# Interface edits in a minibinder against ribosomal protein uL11B

The target was large ribosomal subunit protein uL11B from Halalkalibacterium halodurans: MEKVIKQIVTINLEAGKANPAKVGKDLAPTGINLLGFCNQYNEMTKLQLGLVVPAKITIYEDRSFNVKLKTPPAAFLLKKYAGVEKGAAQPGKEVVGSITTQQLRTIAEIKLPDLNTTSIDRAMKIIAGTARNMGINIEDD

The starting binder, a 92-residue minibinder, was: SSEEAAMVRRLIELARAARRSSGEDLIELINAFFEVAFELIQRYRDPRSRELIERVKDEFVAFLYAPEGDNGEHNRRLRAILREYEAYAKTQ

Backbone model:
């Protein structure tokens, strides 16, 4: 029996810390088992504590669901590697931190499975664009 | 407002029903509870309403995750906050 997809939702969640109040805005209207989803997500991410691990949730007409984990957001990784908590209020005028080219490559490698490219060079350009928008400089090693 | 108070009364009814429910009925009640809670947050932005509804959400989560024998205190706190919110909403 083929299940009919009703909806696909992607939610940014902190690993191991999902609960119905955190996901209810996005997921309560879908009718899925909120406790069941949160318990499954927390189990799936228990070895990734301290990271933001987005969940792509495929919801079927019978209210069942499938969860696929995605890589951490580029903005989260950039802030972690640059050692900053917030991006710049005025990007281009304000620099809040920096990363090296090798750190940029590492971030791009982490993100590559979720990008529409197989080229690390293209992935690095994408991540560098995000860094500039946040006021994070890229410096040579 | 009378509209805000009516929505809070709906939360009281949903919380009461959720305490007595399991399985698929509980799933629906949980979803309905959070739908009403987030509608309240959307519509009523004064600081008091926002404080009260955030406490309601936190206590309902605590009630849902408490072991069956230990959920009585969370249920009592949830009822108290909801009654406080209902009273506040009626005066607006």
């Amino acid at each position: 029996m083929e299940k009919v997809i009703k909806q696909i939702v992607t939610i940014n969640l902190e690993a191991g810390k999902a609960n119905p109040a955190k996901v209810g805005k996005d997921l309560a209207p879908t009718g899925i088992n909120l406790l069941g989803f949160c318990n499954q997500y927390n189990e799936m991410t228990k070895l990734q504590l301290g990271l933001v691990v987005p969940a792509k949730i495929t919801i079927y007409e019978d209210r069942s669901f499938n969860v696929k984990l995605k890589t951490p957001p580029a903005a989260f990784l950039l802030k972690k590697y640059a050692g900053v908590e917030k991006g710049a209020a005025q990007p281009g005028k304000e620099v809040v931190g920096s990363i090296t080219t090798q750190q940029l490559r590492t971030i791009a490698e982490i993100k590559l499975p979720d990008l529409n490219t197989t080229s690390i060079d293209r992935a690095m350009k994408i991540i560098a664009g995000t860094a500039r928008n946040m006021g994070i400089n890229i410096e040579d090693d | 407002s009378s509209e805000e108070a009516a929505m809070v009364r709906r939360l009281i009814e949903l919380a009461r029903a959720a305490r007595r429910s399991s399985g698929e009925d509980l799933i629906e009640l949980i979803n309905a509870f959070f739908e009403v809670a987030f509608e309240l947050i959307q519509r009523y932005r004064d600081p008091r309403s926002r404080e009260l509804i955030e406490r309601v959400k936190d206590e309902f989560v605590a009630f849902l995750y408490a072991p069956e024998g230990d959920n009585g205190e969370h249920n009592r706190r949830l009822r108290a906050i909801l009654r406080e919110y209902e009273a506040y909403a009626k005066t607006q």

The site comprised target residues Pro20, Ala21, Gly24, Lys25, Ala28, Pro29, Leu34, Leu35, Cys38 and Asn39 in helices, Ala18, Asn19, Gly31, Ile32 and Asn33 in loops, and Arg63 on a strand. The starting binder met it with Ile27, Ile30, Asn31, Phe34, Glu35 and Phe38 of helix 2 and Val61, Leu64 and Tyr65 of helix 3.

All structures and binding effects described here were computed and would need confirming by experiment. Each design was made from, and compared with, the best so far, called the baseline.

Design 1. Introduced into helix 2, Ile30Val gave a predicted affinity that was essentially conserved. Isoleucine had rested against target Leu34 and Leu35, whereas valine, one carbon smaller, reached only Leu34. A branched hydrophobic side chain with one contact appeared to suffice, and the starting binder remained the baseline.

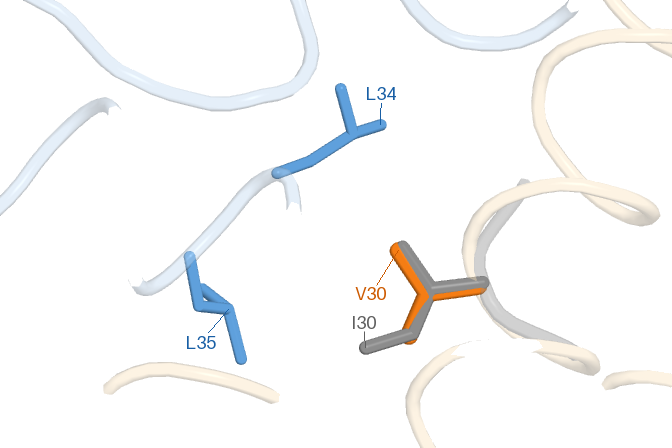
Ile30Val with target Leu34 and Leu35, showing the old side chain in gray, the new one in orange and target residues in blue. These views use one predicted model apiece and draw its polar contacts as dashes; the text counts only contacts that most of the models share.

Design 2. Given Lys57Val in helix 3, the binder was expected to bind much as before. Both side chains only grazed target Ala21. Binder Ile30, Phe38 and Val61 lost their respective contacts with target Leu35, Gly24 and Asn19, apparently at little net cost. The edit was not kept.

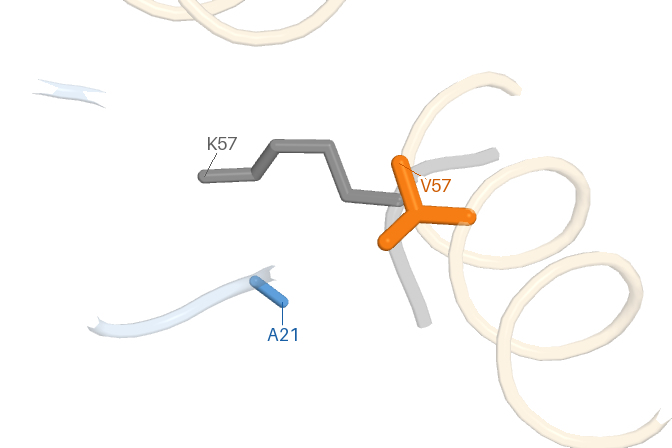
Lys57Val with target Ala21.

Design 3. For this binder, Ile27Leu/Phe34Val was predicted to hinder binding severely. In helix 2, Ile27 had lain against target Asn33, and the Phe34 ring against target Pro20 and Ala21. The edited binder could not be placed reliably on the target. Loss of the ring's broad nonpolar surface was a plausible cause, but the effects of the two edits could not be separated. Both were dropped.

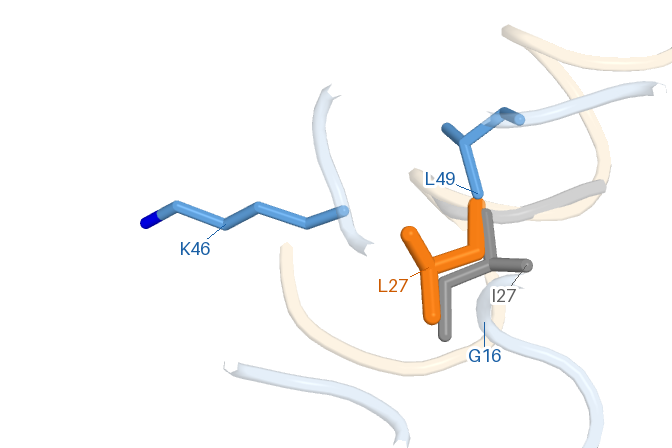
Ile27Leu in superimposed binders, with target Gly16, Lys46 and Leu49.

Design 4. The binder was modified through Glu28Asp in helix 2, and its predicted affinity rose. Glutamate had made no lasting contact with the target, whereas aspartate formed a salt bridge with target Arg63. Because the charge was unchanged, the gain probably came from geometry, with the shorter, less flexible side chain holding its carboxylate where the arginine could meet it. This design became the baseline.

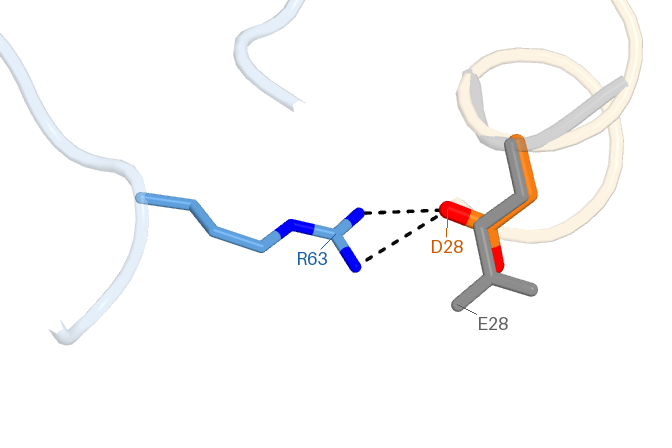
Glu28Asp with target Arg63.

Design 5. Introduced into the new baseline, Phe34Leu gave a computed affinity that was badly compromised. The ring had covered target Pro20 and Ala21, and with leucine no dependable bound structure emerged. In this sequence, a smaller aliphatic side chain seemed unable to replace a flat aromatic face, which generally pairs well with proline. Phe34 was retained.

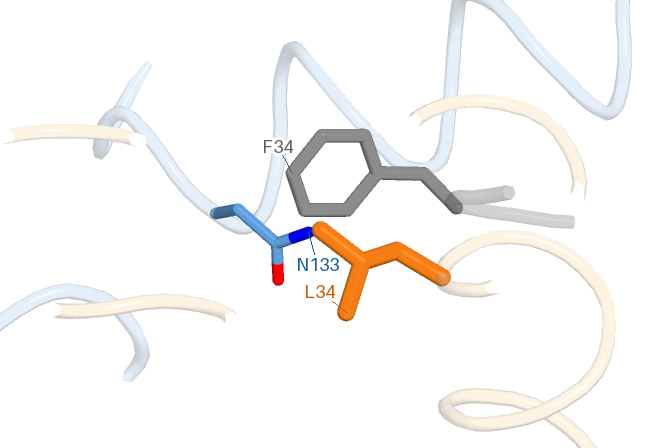
Phe34Leu in superimposed binders, with target Asn133.

Design 6. With Ile27Leu/Val61His, the binder was expected to bind far worse. Ile27 had touched target Asn33, and Val61 in helix 3 had fitted against target Asn19 and Ala21. The new complex was too uncertain for contacts to be assigned. A larger, polar histidine may have fitted poorly, but Ile27Leu was also present in design 3 and could have contributed. Neither edit was kept.

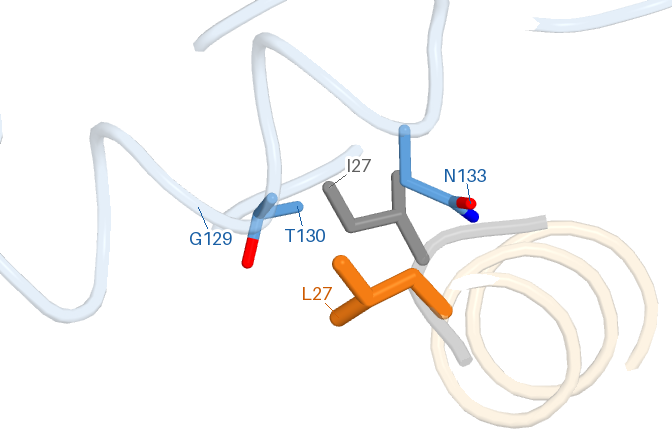
Ile27Leu in superimposed binders, with target Gly129, Thr130 and Asn133.

Design 7. In helix 3, Tyr65Ser greatly hindered modelled binding. Tyrosine had spanned target Pro20 and Leu35, and the serine variant had no well-defined position on the target. Serine kept a hydroxyl but lacked the ring and its reach, suggesting that this position depended on a large packing surface. The baseline was unchanged.

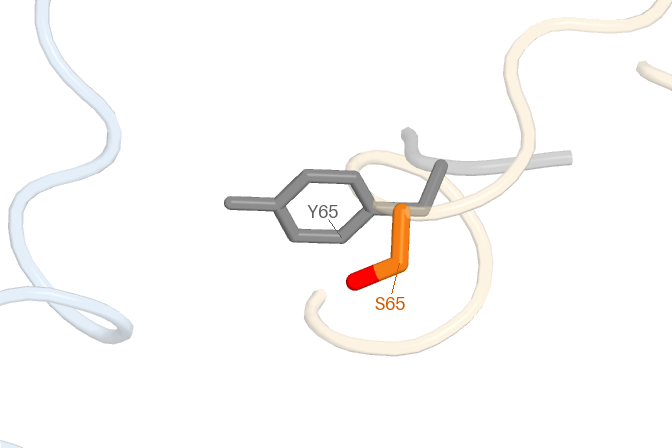
Tyr65Ser in superimposed binders, with no target residue near enough to draw.

Design 8. Helix 2 was altered through Glu35Phe, and predicted affinity fell sharply. Glutamate had lain along target Ala28 and Pro29, whereas phenylalanine touched only Pro29. Elsewhere, binder Glu24 gained a salt bridge with target Arg63, and binder Leu64 traded target Leu35 for Pro20. Binder Ile30 lost target Leu35, and binder Val61 lost target Asn19. The rigid ring may have shifted the binder in a way that the new contacts could not offset, and the edit was discarded.

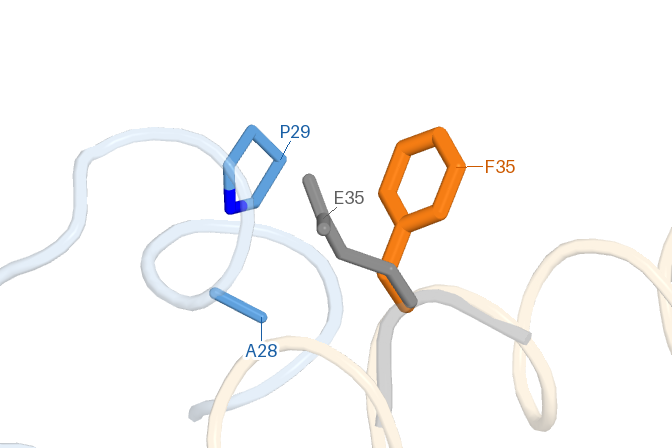
Glu35Phe with target Ala28 and Pro29.

Design 9. Placed in the baseline, Phe34Tyr left predicted affinity severely compromised. Phenylalanine's contacts with target Pro20 and Ala21 gave way to a complex that could not be modelled with confidence. Since tyrosine added only a hydroxyl, this nonpolar spot probably offered that group neither room nor a hydrogen-bond partner. The edit was not adopted.

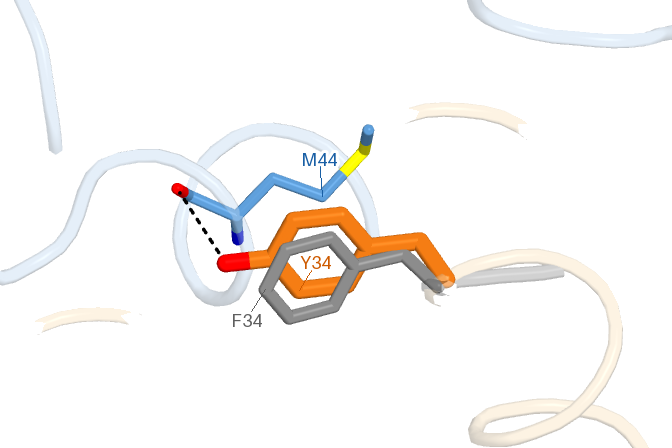
Phe34Tyr in superimposed binders, with target Met44.

Design 10. Given Asn31Met in helix 2, the binder was predicted to bind far more weakly. Asparagine had nestled against target Ala28 and Gly31 and hydrogen-bonded to the backbone of target Gly31 and Ile32. The methionine variant yielded no trustworthy bound arrangement, probably because it lacked the amide that had anchored the binder to this loop. Asn31 stayed.

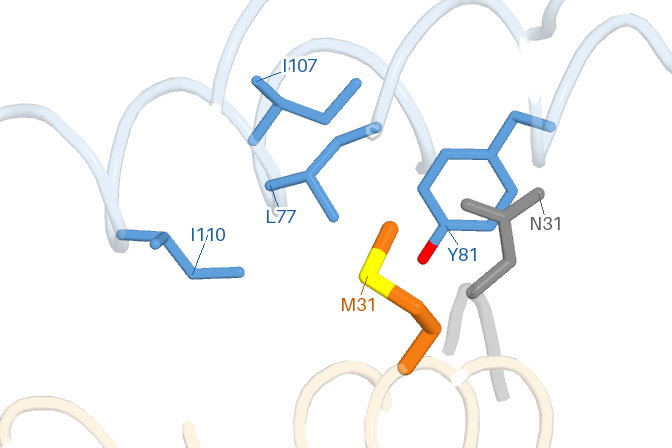
Asn31Met in superimposed binders, with target Leu77, Tyr81, Ile107 and Ile110.

Design 11. For this binder, Leu64Tyr in helix 3 strongly hindered computed binding. Leucine had made a hydrophobic contact with target Leu35, while with tyrosine the binder's placement was unresolved. The longer, polar-tipped ring may have crowded the interface or the binder's own helices, although no contacts were available to show this. The edit was dropped.

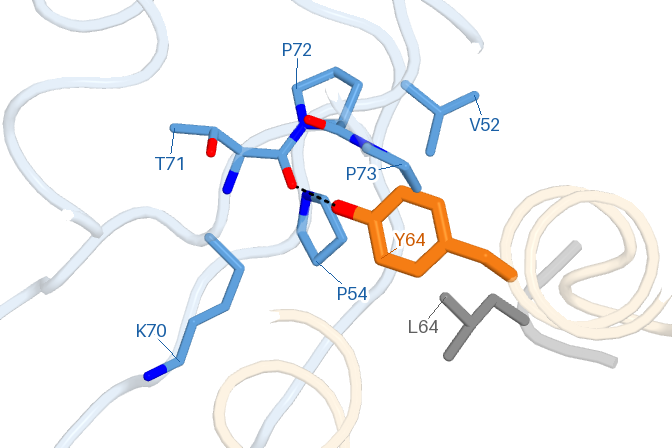
Leu64Tyr in superimposed binders, with target Val52, Pro54, Lys70, Thr71, Pro72 and Pro73.

Design 12. The binder was modified through Gln42Asp in helix 2, and its modelled affinity rose. Glutamine had not engaged the target consistently, and aspartate just brushed target Lys25. No salt bridge was seen, so the contacts explained little, but a negative charge near the lysine may have added longer-range attraction. The baseline now carried Glu28Asp/Gln42Asp.

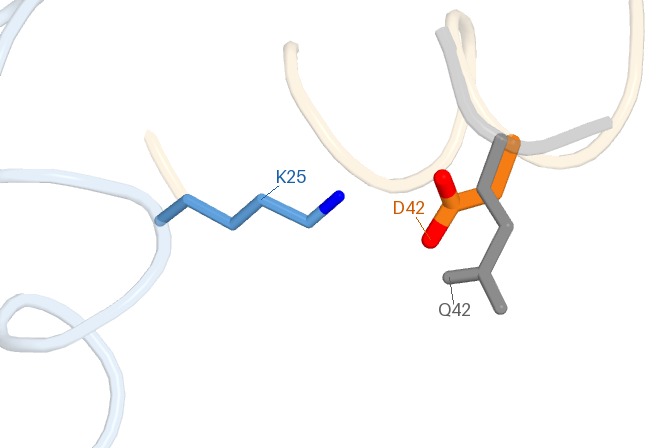
Gln42Asp with target Lys25.

Design 13. Introduced into this baseline, Phe34Leu gave a predicted affinity that was heavily compromised. As in design 5, removing the ring from target Pro20 and Ala21 left no credible bound structure. Asp42 evidently did not compensate, and the baseline stood.

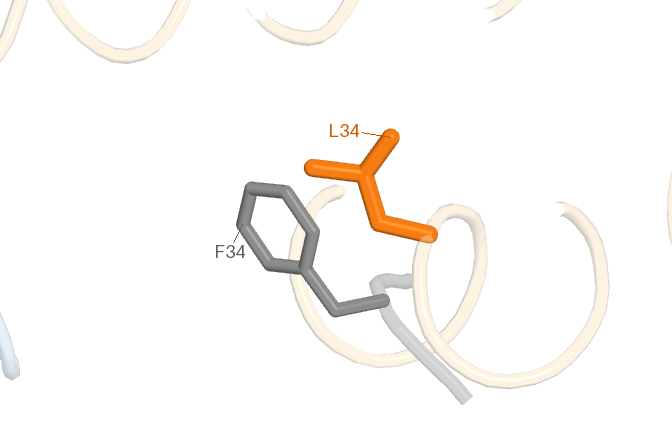
Phe34Leu in superimposed binders, with no target residue within drawing range.

Design 14. With Asp28Trp/Asn31Val, the binder was expected to bind far worse. The edits removed both the charge that paired with target Arg63 and the amide that bonded to the backbone of target Gly31 and Ile32. Asn31 had also touched target Ala28 and Leu34. No reliable complex was obtained, in keeping with designs 4 and 10, although each edit's share of the loss was unknown. Both were discarded.

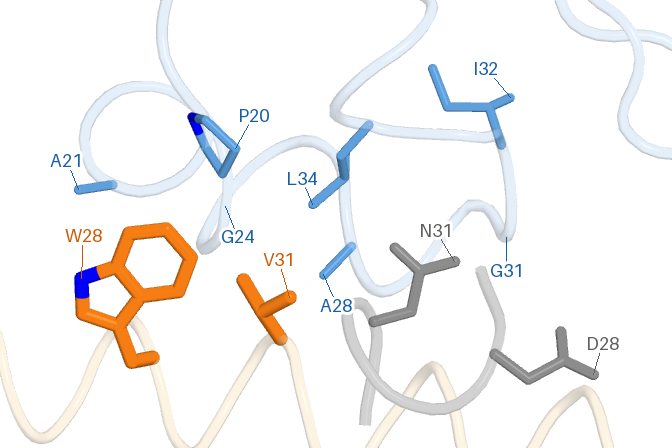
Asp28Trp/Asn31Val with target Pro20, Ala21, Gly24, Ala28, Gly31, Ile32 and Leu34.

Design 15. For this binder, Phe34Leu/Glu35Met was predicted to help binding. Binder Leu34 kept the contact with target Pro20 but not with Ala21, against which binder Lys57 now settled. Met35 lay along target Ala28 and Pro29, as glutamate had. Design 13 differed only in lacking Glu35Met, so methionine turned the outcome when leucine occupied position 34. Its flexible, uncharged chain probably suited this nonpolar patch better than a carboxylate, without the rigid bulk of the phenylalanine in design 8. Glu35Met was not tested alone, so leucine may have been either useful or merely tolerated. Both edits entered the baseline.

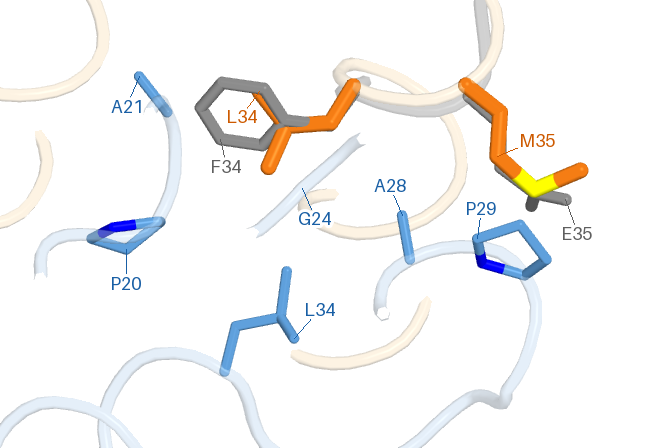
Phe34Leu/Glu35Met with target Pro20, Ala21, Gly24, Ala28, Pro29 and Leu34.

Design 16. The binder was changed through Ile30Thr, and its computed affinity fell. Isoleucine had pressed against target Leu35, whereas threonine held no stable contact. New contacts from binder Glu24 to target Arg63, a salt bridge, and from binder Tyr65 to target Asn19 did not make up the difference. Similarly sized valine had been tolerated in design 1, albeit in an earlier baseline, which pointed to polarity more than size as the cause. Ile30 was retained.

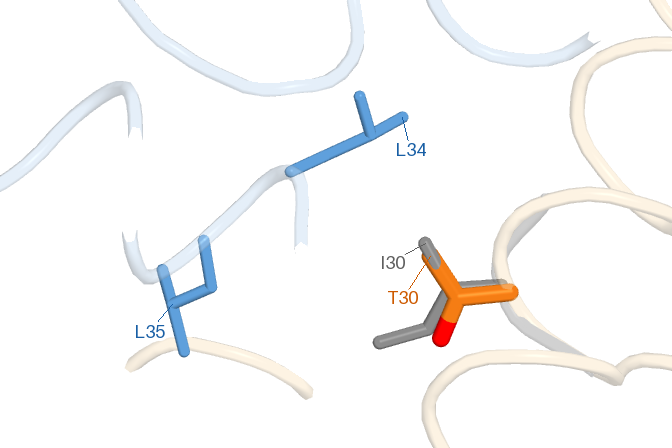
Ile30Thr with target Leu34 and Leu35.

Design 17. Introduced into helix 3, Val61Gln gave a lower predicted affinity. Valine had touched target Asn19 and Ala21, but glutamine kept only Asn19, and binder Lys57 also lost its hold on Ala21. A longer, polar side chain seemed less able to cover the alanine's methyl group, a reading compatible with the histidine in design 6. The edit was not kept.

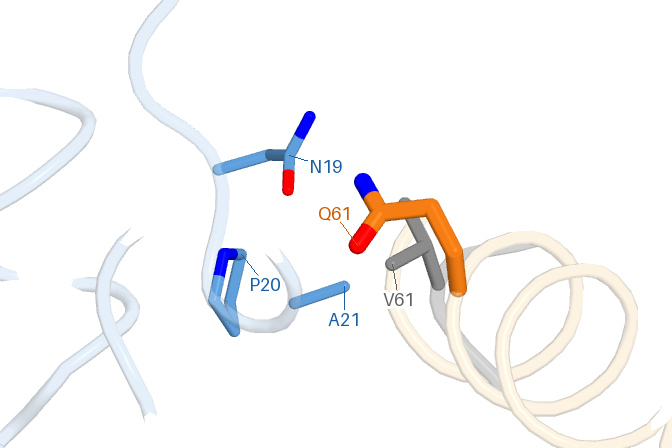
Val61Gln with target Asn19, Pro20 and Ala21.

The best overall was design 15, which carried Glu28Asp/Phe34Leu/Glu35Met/Gln42Asp, had a confidently modelled interface and was predicted to bind far better than the starting binder: SSEEAAMVRRLIELARAARRSSGEDLIDLINAFLMVAFELIDRYRDPRSRELIERVKDEFVAFLYAPEGDNGEHNRRLRAILREYEAYAKTQ

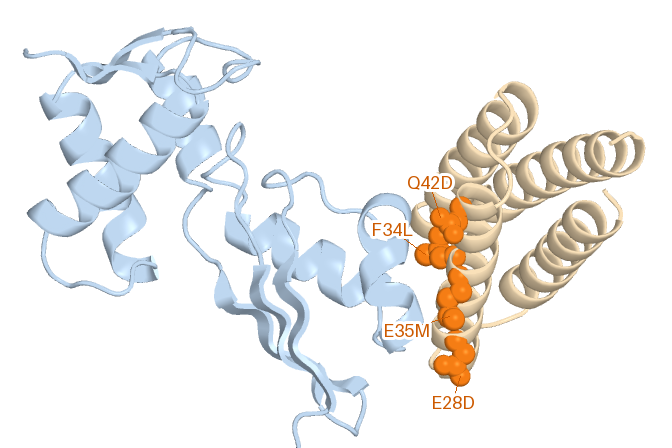
The final complex, with the target in pale blue, the binder in pale orange and the side chains that differ from the start as orange spheres.

Overall, the predictions favored a closely fitted nonpolar face supported by a few polar side chains. The polar choices on the binder were asparagine at 31 for the backbone of target Gly31 and Ile32, aspartate at 28 for target Arg63, and aspartate at 42 near target Lys25. The packing favored a branched hydrophobic residue at 30 for target Leu34 or Leu35, compact valine at 61 for target Asn19 and Ala21, and leucine at 64 and tyrosine at 65 around target Pro20 and Leu35. Binder positions 34 and 35 were best chosen together: leucine at 34 with flexible methionine over target Ala28 and Pro29 fared best, while beside Glu35 only phenylalanine served among the residues tried at 34. Binder Ile27, Phe38 and Lys57 completed the interface, though their requirements were not established.

The predictions disfavored aromatic replacements at 35 and 64, a hydroxyl on the ring at 34, polar residues at 30 and 61, a small residue at 65, and loss of the amide at 31.